The target is 6-phosphogluconolactonase from Bacteroidales.

Target sequence: MGKRHSWLCGILLAAPLLASCGGRASQKRSDSTLTMLVGSYAPANEEGVRMFRFDQETGDCKAVCGLKGISNPSFLIITDDGKRVYAVGENSEEKATAHLIRLNQQAGTLTLADTKAVHGADPCHLAIMPDSMHLVTANYSGGSITIFPLKADGTMGESDVIHFTGCGPDTTRQEQAHLHCVYPSPDGKWLMADDLGSDCIHMFPLAPRTRLGIDTSTAQNACMAPGSGPRHAVFDAEGKHLYLLNELQGDVVVCNYANGRLAQVQSIQADSVGARGSADIHLSPDGKYLYASNRLKADGIAIFKVDTHTGLLTRAGYQDTGAHPRNFAITPNGKYLLVACRDANCIEIYQRDAYTGMLTDTGKRIQMPRPVVIQFAR

Starting minibinder: MSDRDRRRRLEEAQRRLREELAREFGALGVRAQFKDTDDGVRVNLFPRKTGKQLPIRIDMYLPA

All structures and binding effects described here are computed predictions, not measurements.

Step 1 takes the starting design as the template and substitutes D to E at position 59 and P to R at position 63. Predicted binding is greatly reduced. In the template, D59 on strand 3 pairs backbones with target V161 and hydrogen-bonds to target H163, while P63 rests against target E158. The variant cannot be placed reliably, so neither substitution can be singled out.

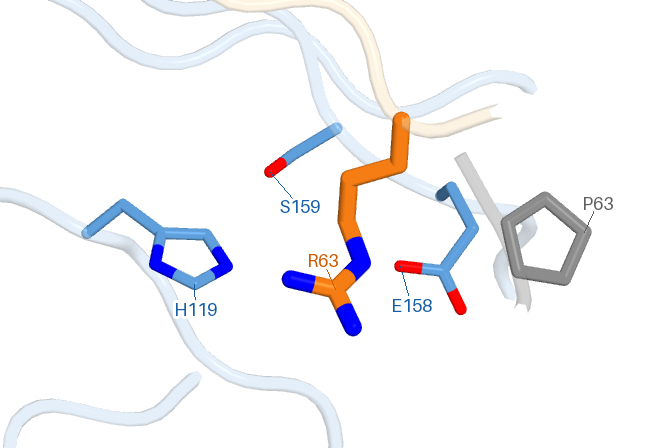
P to R at position 63, overlaid on the template's pose near target H119, E158 and S159, with the old side chain gray, the new one orange and target residues blue. Dashes in these pictures mark polar contacts in a single prediction; the discussion ignores those that don't recur across predictions.

Step 2 substitutes E to R at position 11, L to M at position 28 and R to Y at position 57. The variant is predicted to bind better and becomes the template. On strand 3, Y57 gives up a hydrogen bond to target H163 but keeps the backbone pairing and packing, so an aromatic ring may suit that histidine. Binder P55 gains a backbone hydrogen bond to target T165, and binder I56 gains packing against target I162 and H163. In the helix, position 11 makes no lasting contact and position 28 only grazes the target.

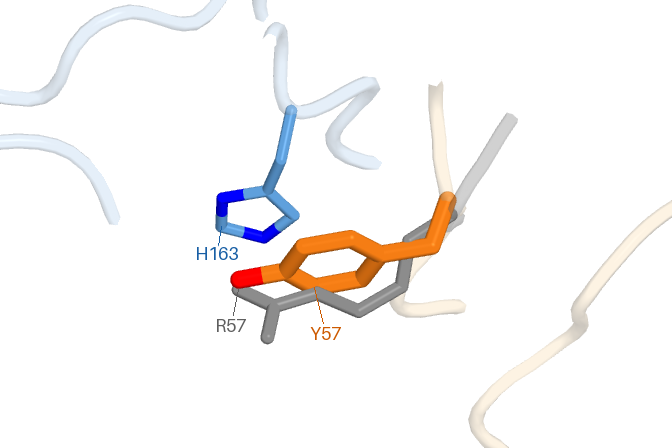
R to Y at position 57, beside target H163.

Step 3 combines D to E at position 3, R to A at position 48 and M to H at position 60. Predicted affinity falls sharply. Only position 60, on strand 3, has steady contacts: methionine lies against target D160, R211 and L212, whereas histidine hydrogen-bonds to D160 and R211 and stops packing against R211. The new bonds may not repay the cost of stripping water from polar groups.

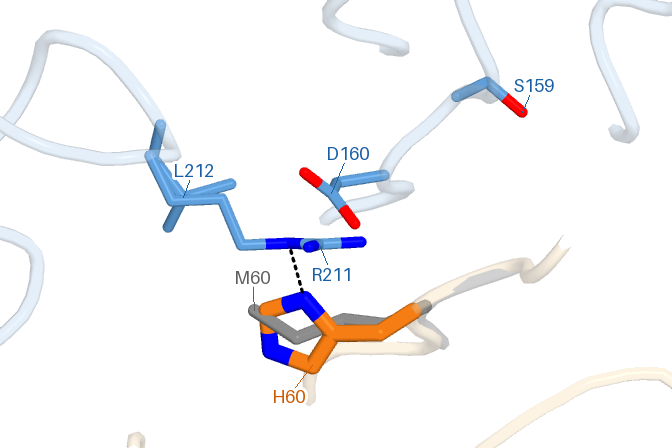
M to H at position 60, among target S159, D160, R211 and L212.

Step 4 substitutes V to L at position 30, M to H at position 60 and A to V at position 64. This variant is predicted to bind more weakly. On strand 1, L30 touches target S217 as valine does, and position 64 stays off the interface. H60 forms the same hydrogen bonds, this time losing packing against both target R211 and L212.

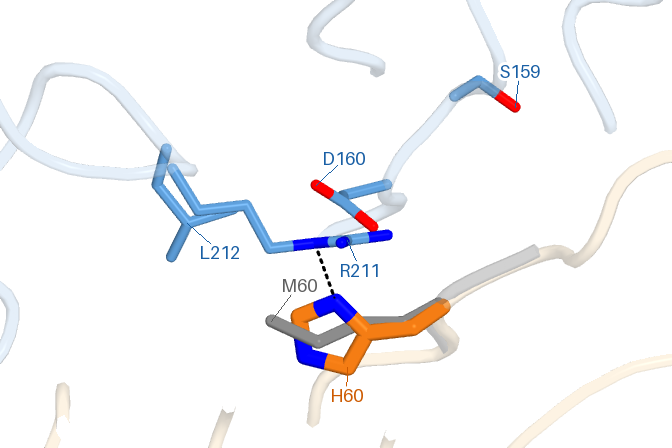
M to H at position 60, with target D160, R211 and L212.

Step 5 makes D to E at position 5, V to L at position 30 and M to H at position 60. Predicted binding is reduced. Helix position 5 has no stable contact either way, and L30 and H60 behave as in step 4, which points toward the shared substitutions.

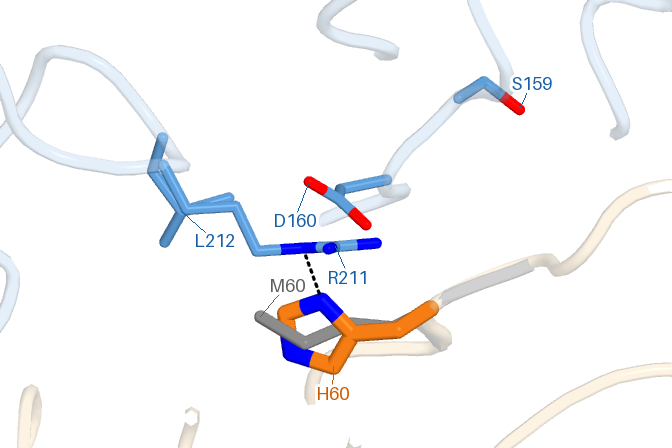
M to H at position 60, near target S159, D160, R211 and L212.

Step 6 substitutes D to I at position 59 and Y to F at position 61. The design is predicted to bind far worse. Both strand residues keep their backbone pairing, but I59 cannot supply the side-chain hydrogen bond to target H163, and F61, lacking the hydroxyl, no longer packs against target S159. Binder I56 also loses touch with target H163. Polar groups appear useful along this stretch.

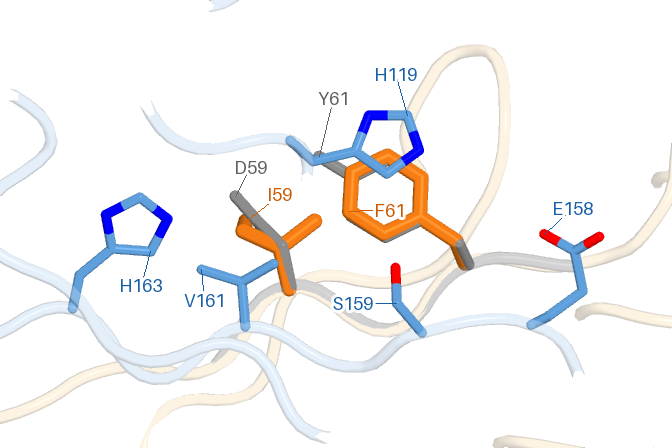
D to I at position 59 and Y to F at position 61, with target H119, S159, V161 and H163.

Step 7 pairs A to P at position 32 with M to H at position 60. Predicted affinity falls steeply. H60 again exchanges packing for hydrogen bonds. Position 32 makes no steady target contact, but it lies in strand 1, where proline's missing backbone NH could disturb the binder's own sheet.

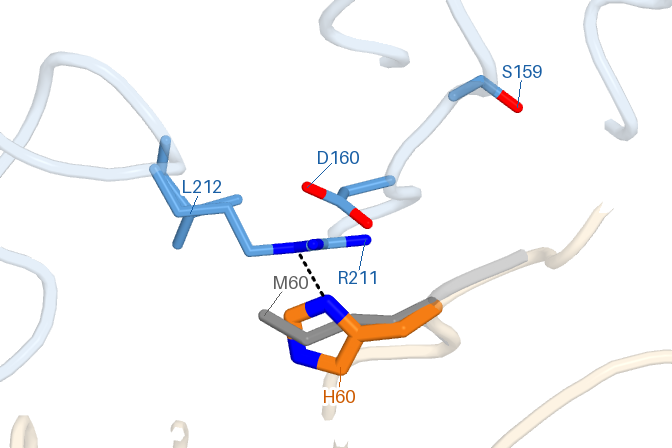
M to H at position 60, alongside target D160, R211 and L212.

Step 8 substitutes I to W at position 56, Y to F at position 61 and L to I at position 62. Predicted binding is much reduced, and no dependable complex emerges. The template's I56 sits against target I162, H163, F164 and T216, where tryptophan may be too large. Binder L62 only brushes target E158, but F61, shared with step 6, may contribute.

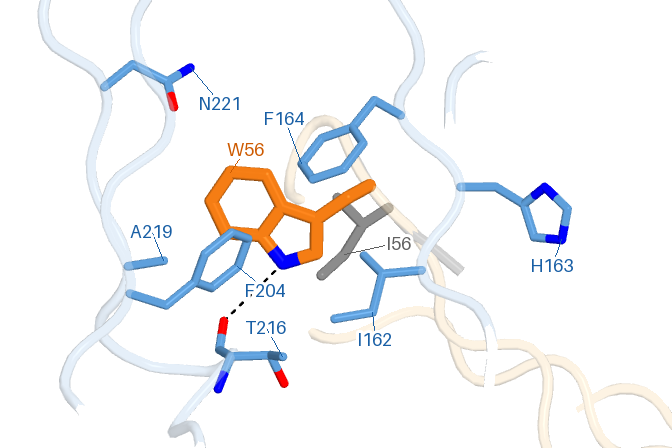
I to W at position 56, amid target I162, H163, F164, F204 and T216.

Step 9 joins R to E at position 16 with M to H at position 60. The variant is predicted to bind worse. Helix position 16 has no lasting contact. H60 keeps its packing against target L212, and binder L54 and I58 gain contacts with target S217 and T216 respectively. Every H60 variant loses packing against target R211, a more consistent explanation than losing L212, although histidine is never tested alone.

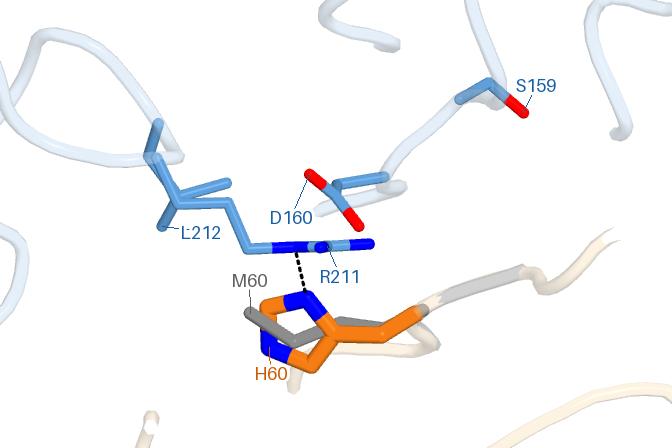
M to H at position 60, shown with target S159, D160, R211 and L212.

Step 10 substitutes P to L at position 55 and L to Y at position 62, in the loops flanking strand 3. Predicted affinity falls a long way. In the template, P55 bonds through its backbone to target T165, and proline's rigidity may hold that geometry. The variant's placement is too uncertain to test this idea or the effect of a larger residue near target E158.

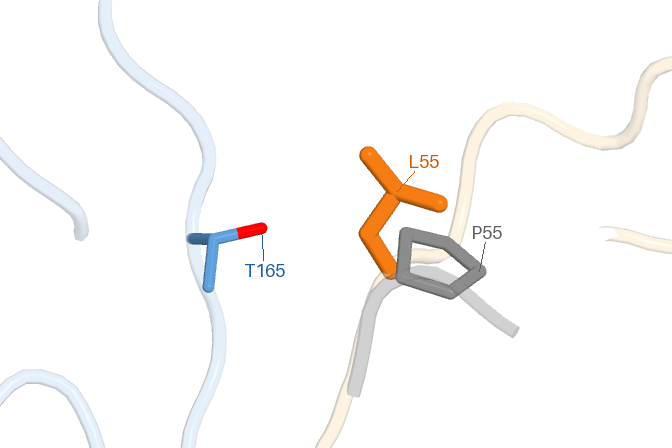
P to L at position 55, beside target T165.

Step 11 makes L to W at position 17, L to Y at position 21 and L to H at position 45. The design is predicted to bind much more weakly, with no trustworthy binding mode. Helix residues L17 and L21 only skim target R211, as L45 on strand 2 does target T216. Such light contacts explain little; the leucines may instead support the binder's core.

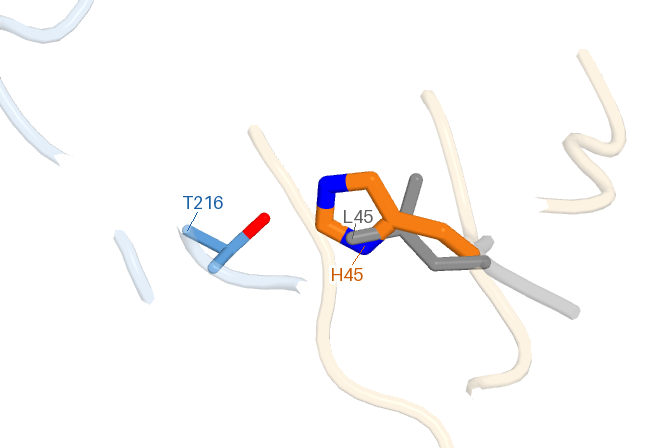
L to H at position 45, overlaid on the template's pose near target T216.

Step 12 substitutes Y to L at position 57, I to Y at position 58 and M to R at position 60. Predicted binding is severely reduced, and the new contacts cannot be assigned. The substitutions remove the ring beside target H163, add bulk at target I162 and bring a positive charge near target R211 as well as D160. Any of these could be responsible.

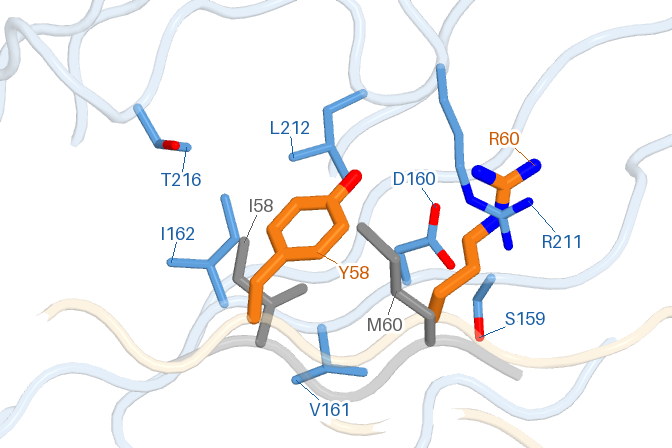
I to Y at position 58 and M to R at position 60, overlaid on the template's pose near target D160, I162, R211 and L212.

Step 13 combines L to K at position 17 and L to V at position 62. The variant is predicted to bind far worse. K17 places a positive charge close to target R211, probably repelling it. V62 loses the faint contact with target E158, neighbouring binder Y61 loses its backbone pairing with target S159, and binder I56 leaves target H163, suggesting a loosened strand.

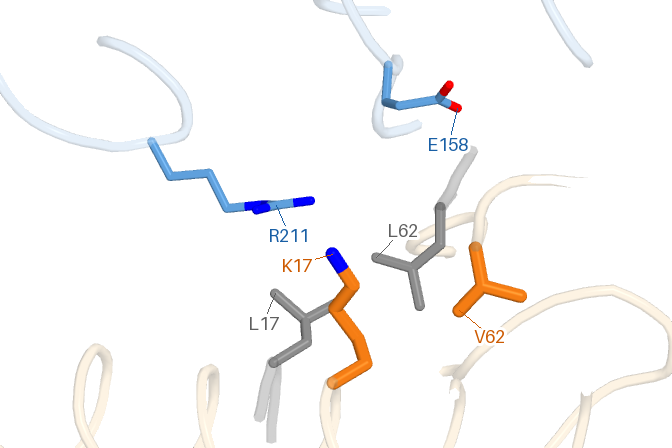
L to K at position 17 and L to V at position 62, with target E158 and R211.

Step 14 substitutes E to H at position 24 and I to L at position 58. Predicted affinity rises, and this design becomes the template. L58 packs against target I162 as isoleucine does, and binder M28 settles onto target S217. In the helix, H24 gives up glutamate's contact with target T210 and its hydrogen bond to the backbone of target R211, while binder I56 loses target H163 and T216. Leucine's different branching may fit better, but the contacts do not clearly explain the gain.

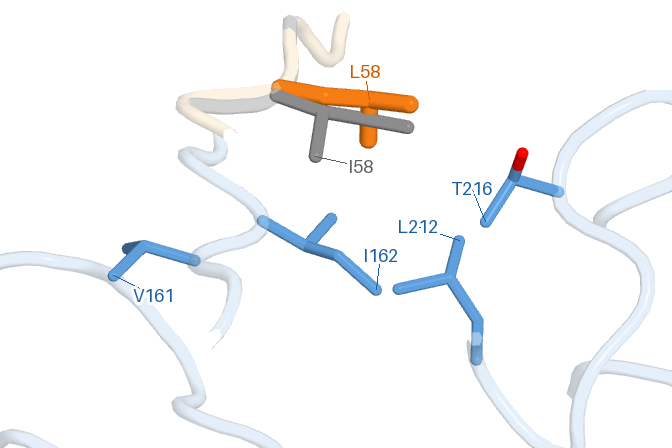
I to L at position 58, among target V161, I162, L212 and T216.

Step 15 makes L to Y at position 45, D to N at position 59 and Y to I at position 61. Predicted binding is greatly reduced, and the variant has no reliable placement. The template's D59 hydrogen-bonds to target H163, and its Y61 lies against target H119 and S159. Losing the charge or the ring could matter, as could extra bulk in strand 2.

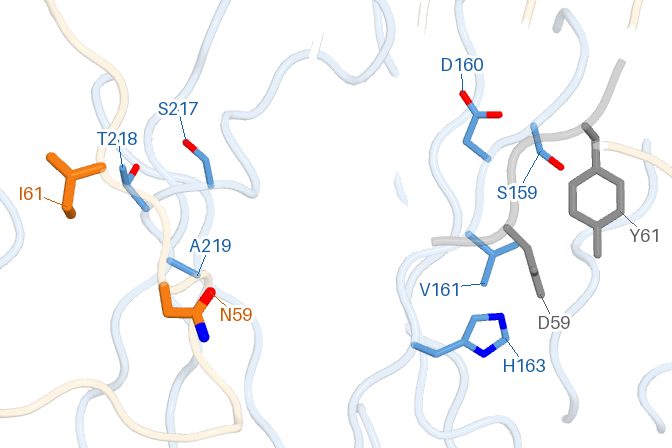
D to N at position 59 and Y to I at position 61, overlaid on the template's pose near target S159, D160, V161 and H163.

The best design comes from step 14 and is predicted to bind far more tightly than the start, with a confidently modelled interface. It carries R11, M28 and Y57 from step 2, plus H24 and L58.

Final sequence: MSDRDRRRRLREAQRRLREELARHFGAMGVRAQFKDTDDGVRVNLFPRKTGKQLPIYLDMYLPA

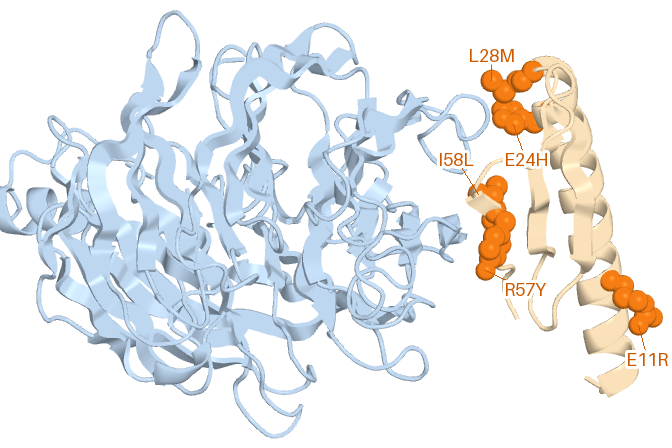
The final complex, with the target pale blue, the binder pale orange and side chains that differ from the start as orange spheres.

The predictions favor a binder that lays a strand along target S159 to T165, with binder P55, Y57, D59 and Y61 pairing backbones with target T165, H163, V161 and S159 respectively. Side-chain preferences are inferences, since substitutions always come in groups. On one face, they favor tyrosine at 57 and aspartate at 59 beside target H163, and tyrosine at 61 against target H119 and S159. On the other, they favor medium-sized hydrophobic residues: I56 against target I162, F164 and F204, L58 against target I162, and M60 across target D160, R211 and L212. Binder F25, M28, V30 and L54 gather around target S217, and prolines at 55 and 63 flank the strand.

The predictions disfavor bulky aromatics at binder positions 56 and 58, histidine or arginine at 60, and lysine at 17 near target R211. They also argue against substitutions that may disturb the binder's fold, such as proline in strand 1 or ring-bearing replacements for its leucines at 17, 21 and 45.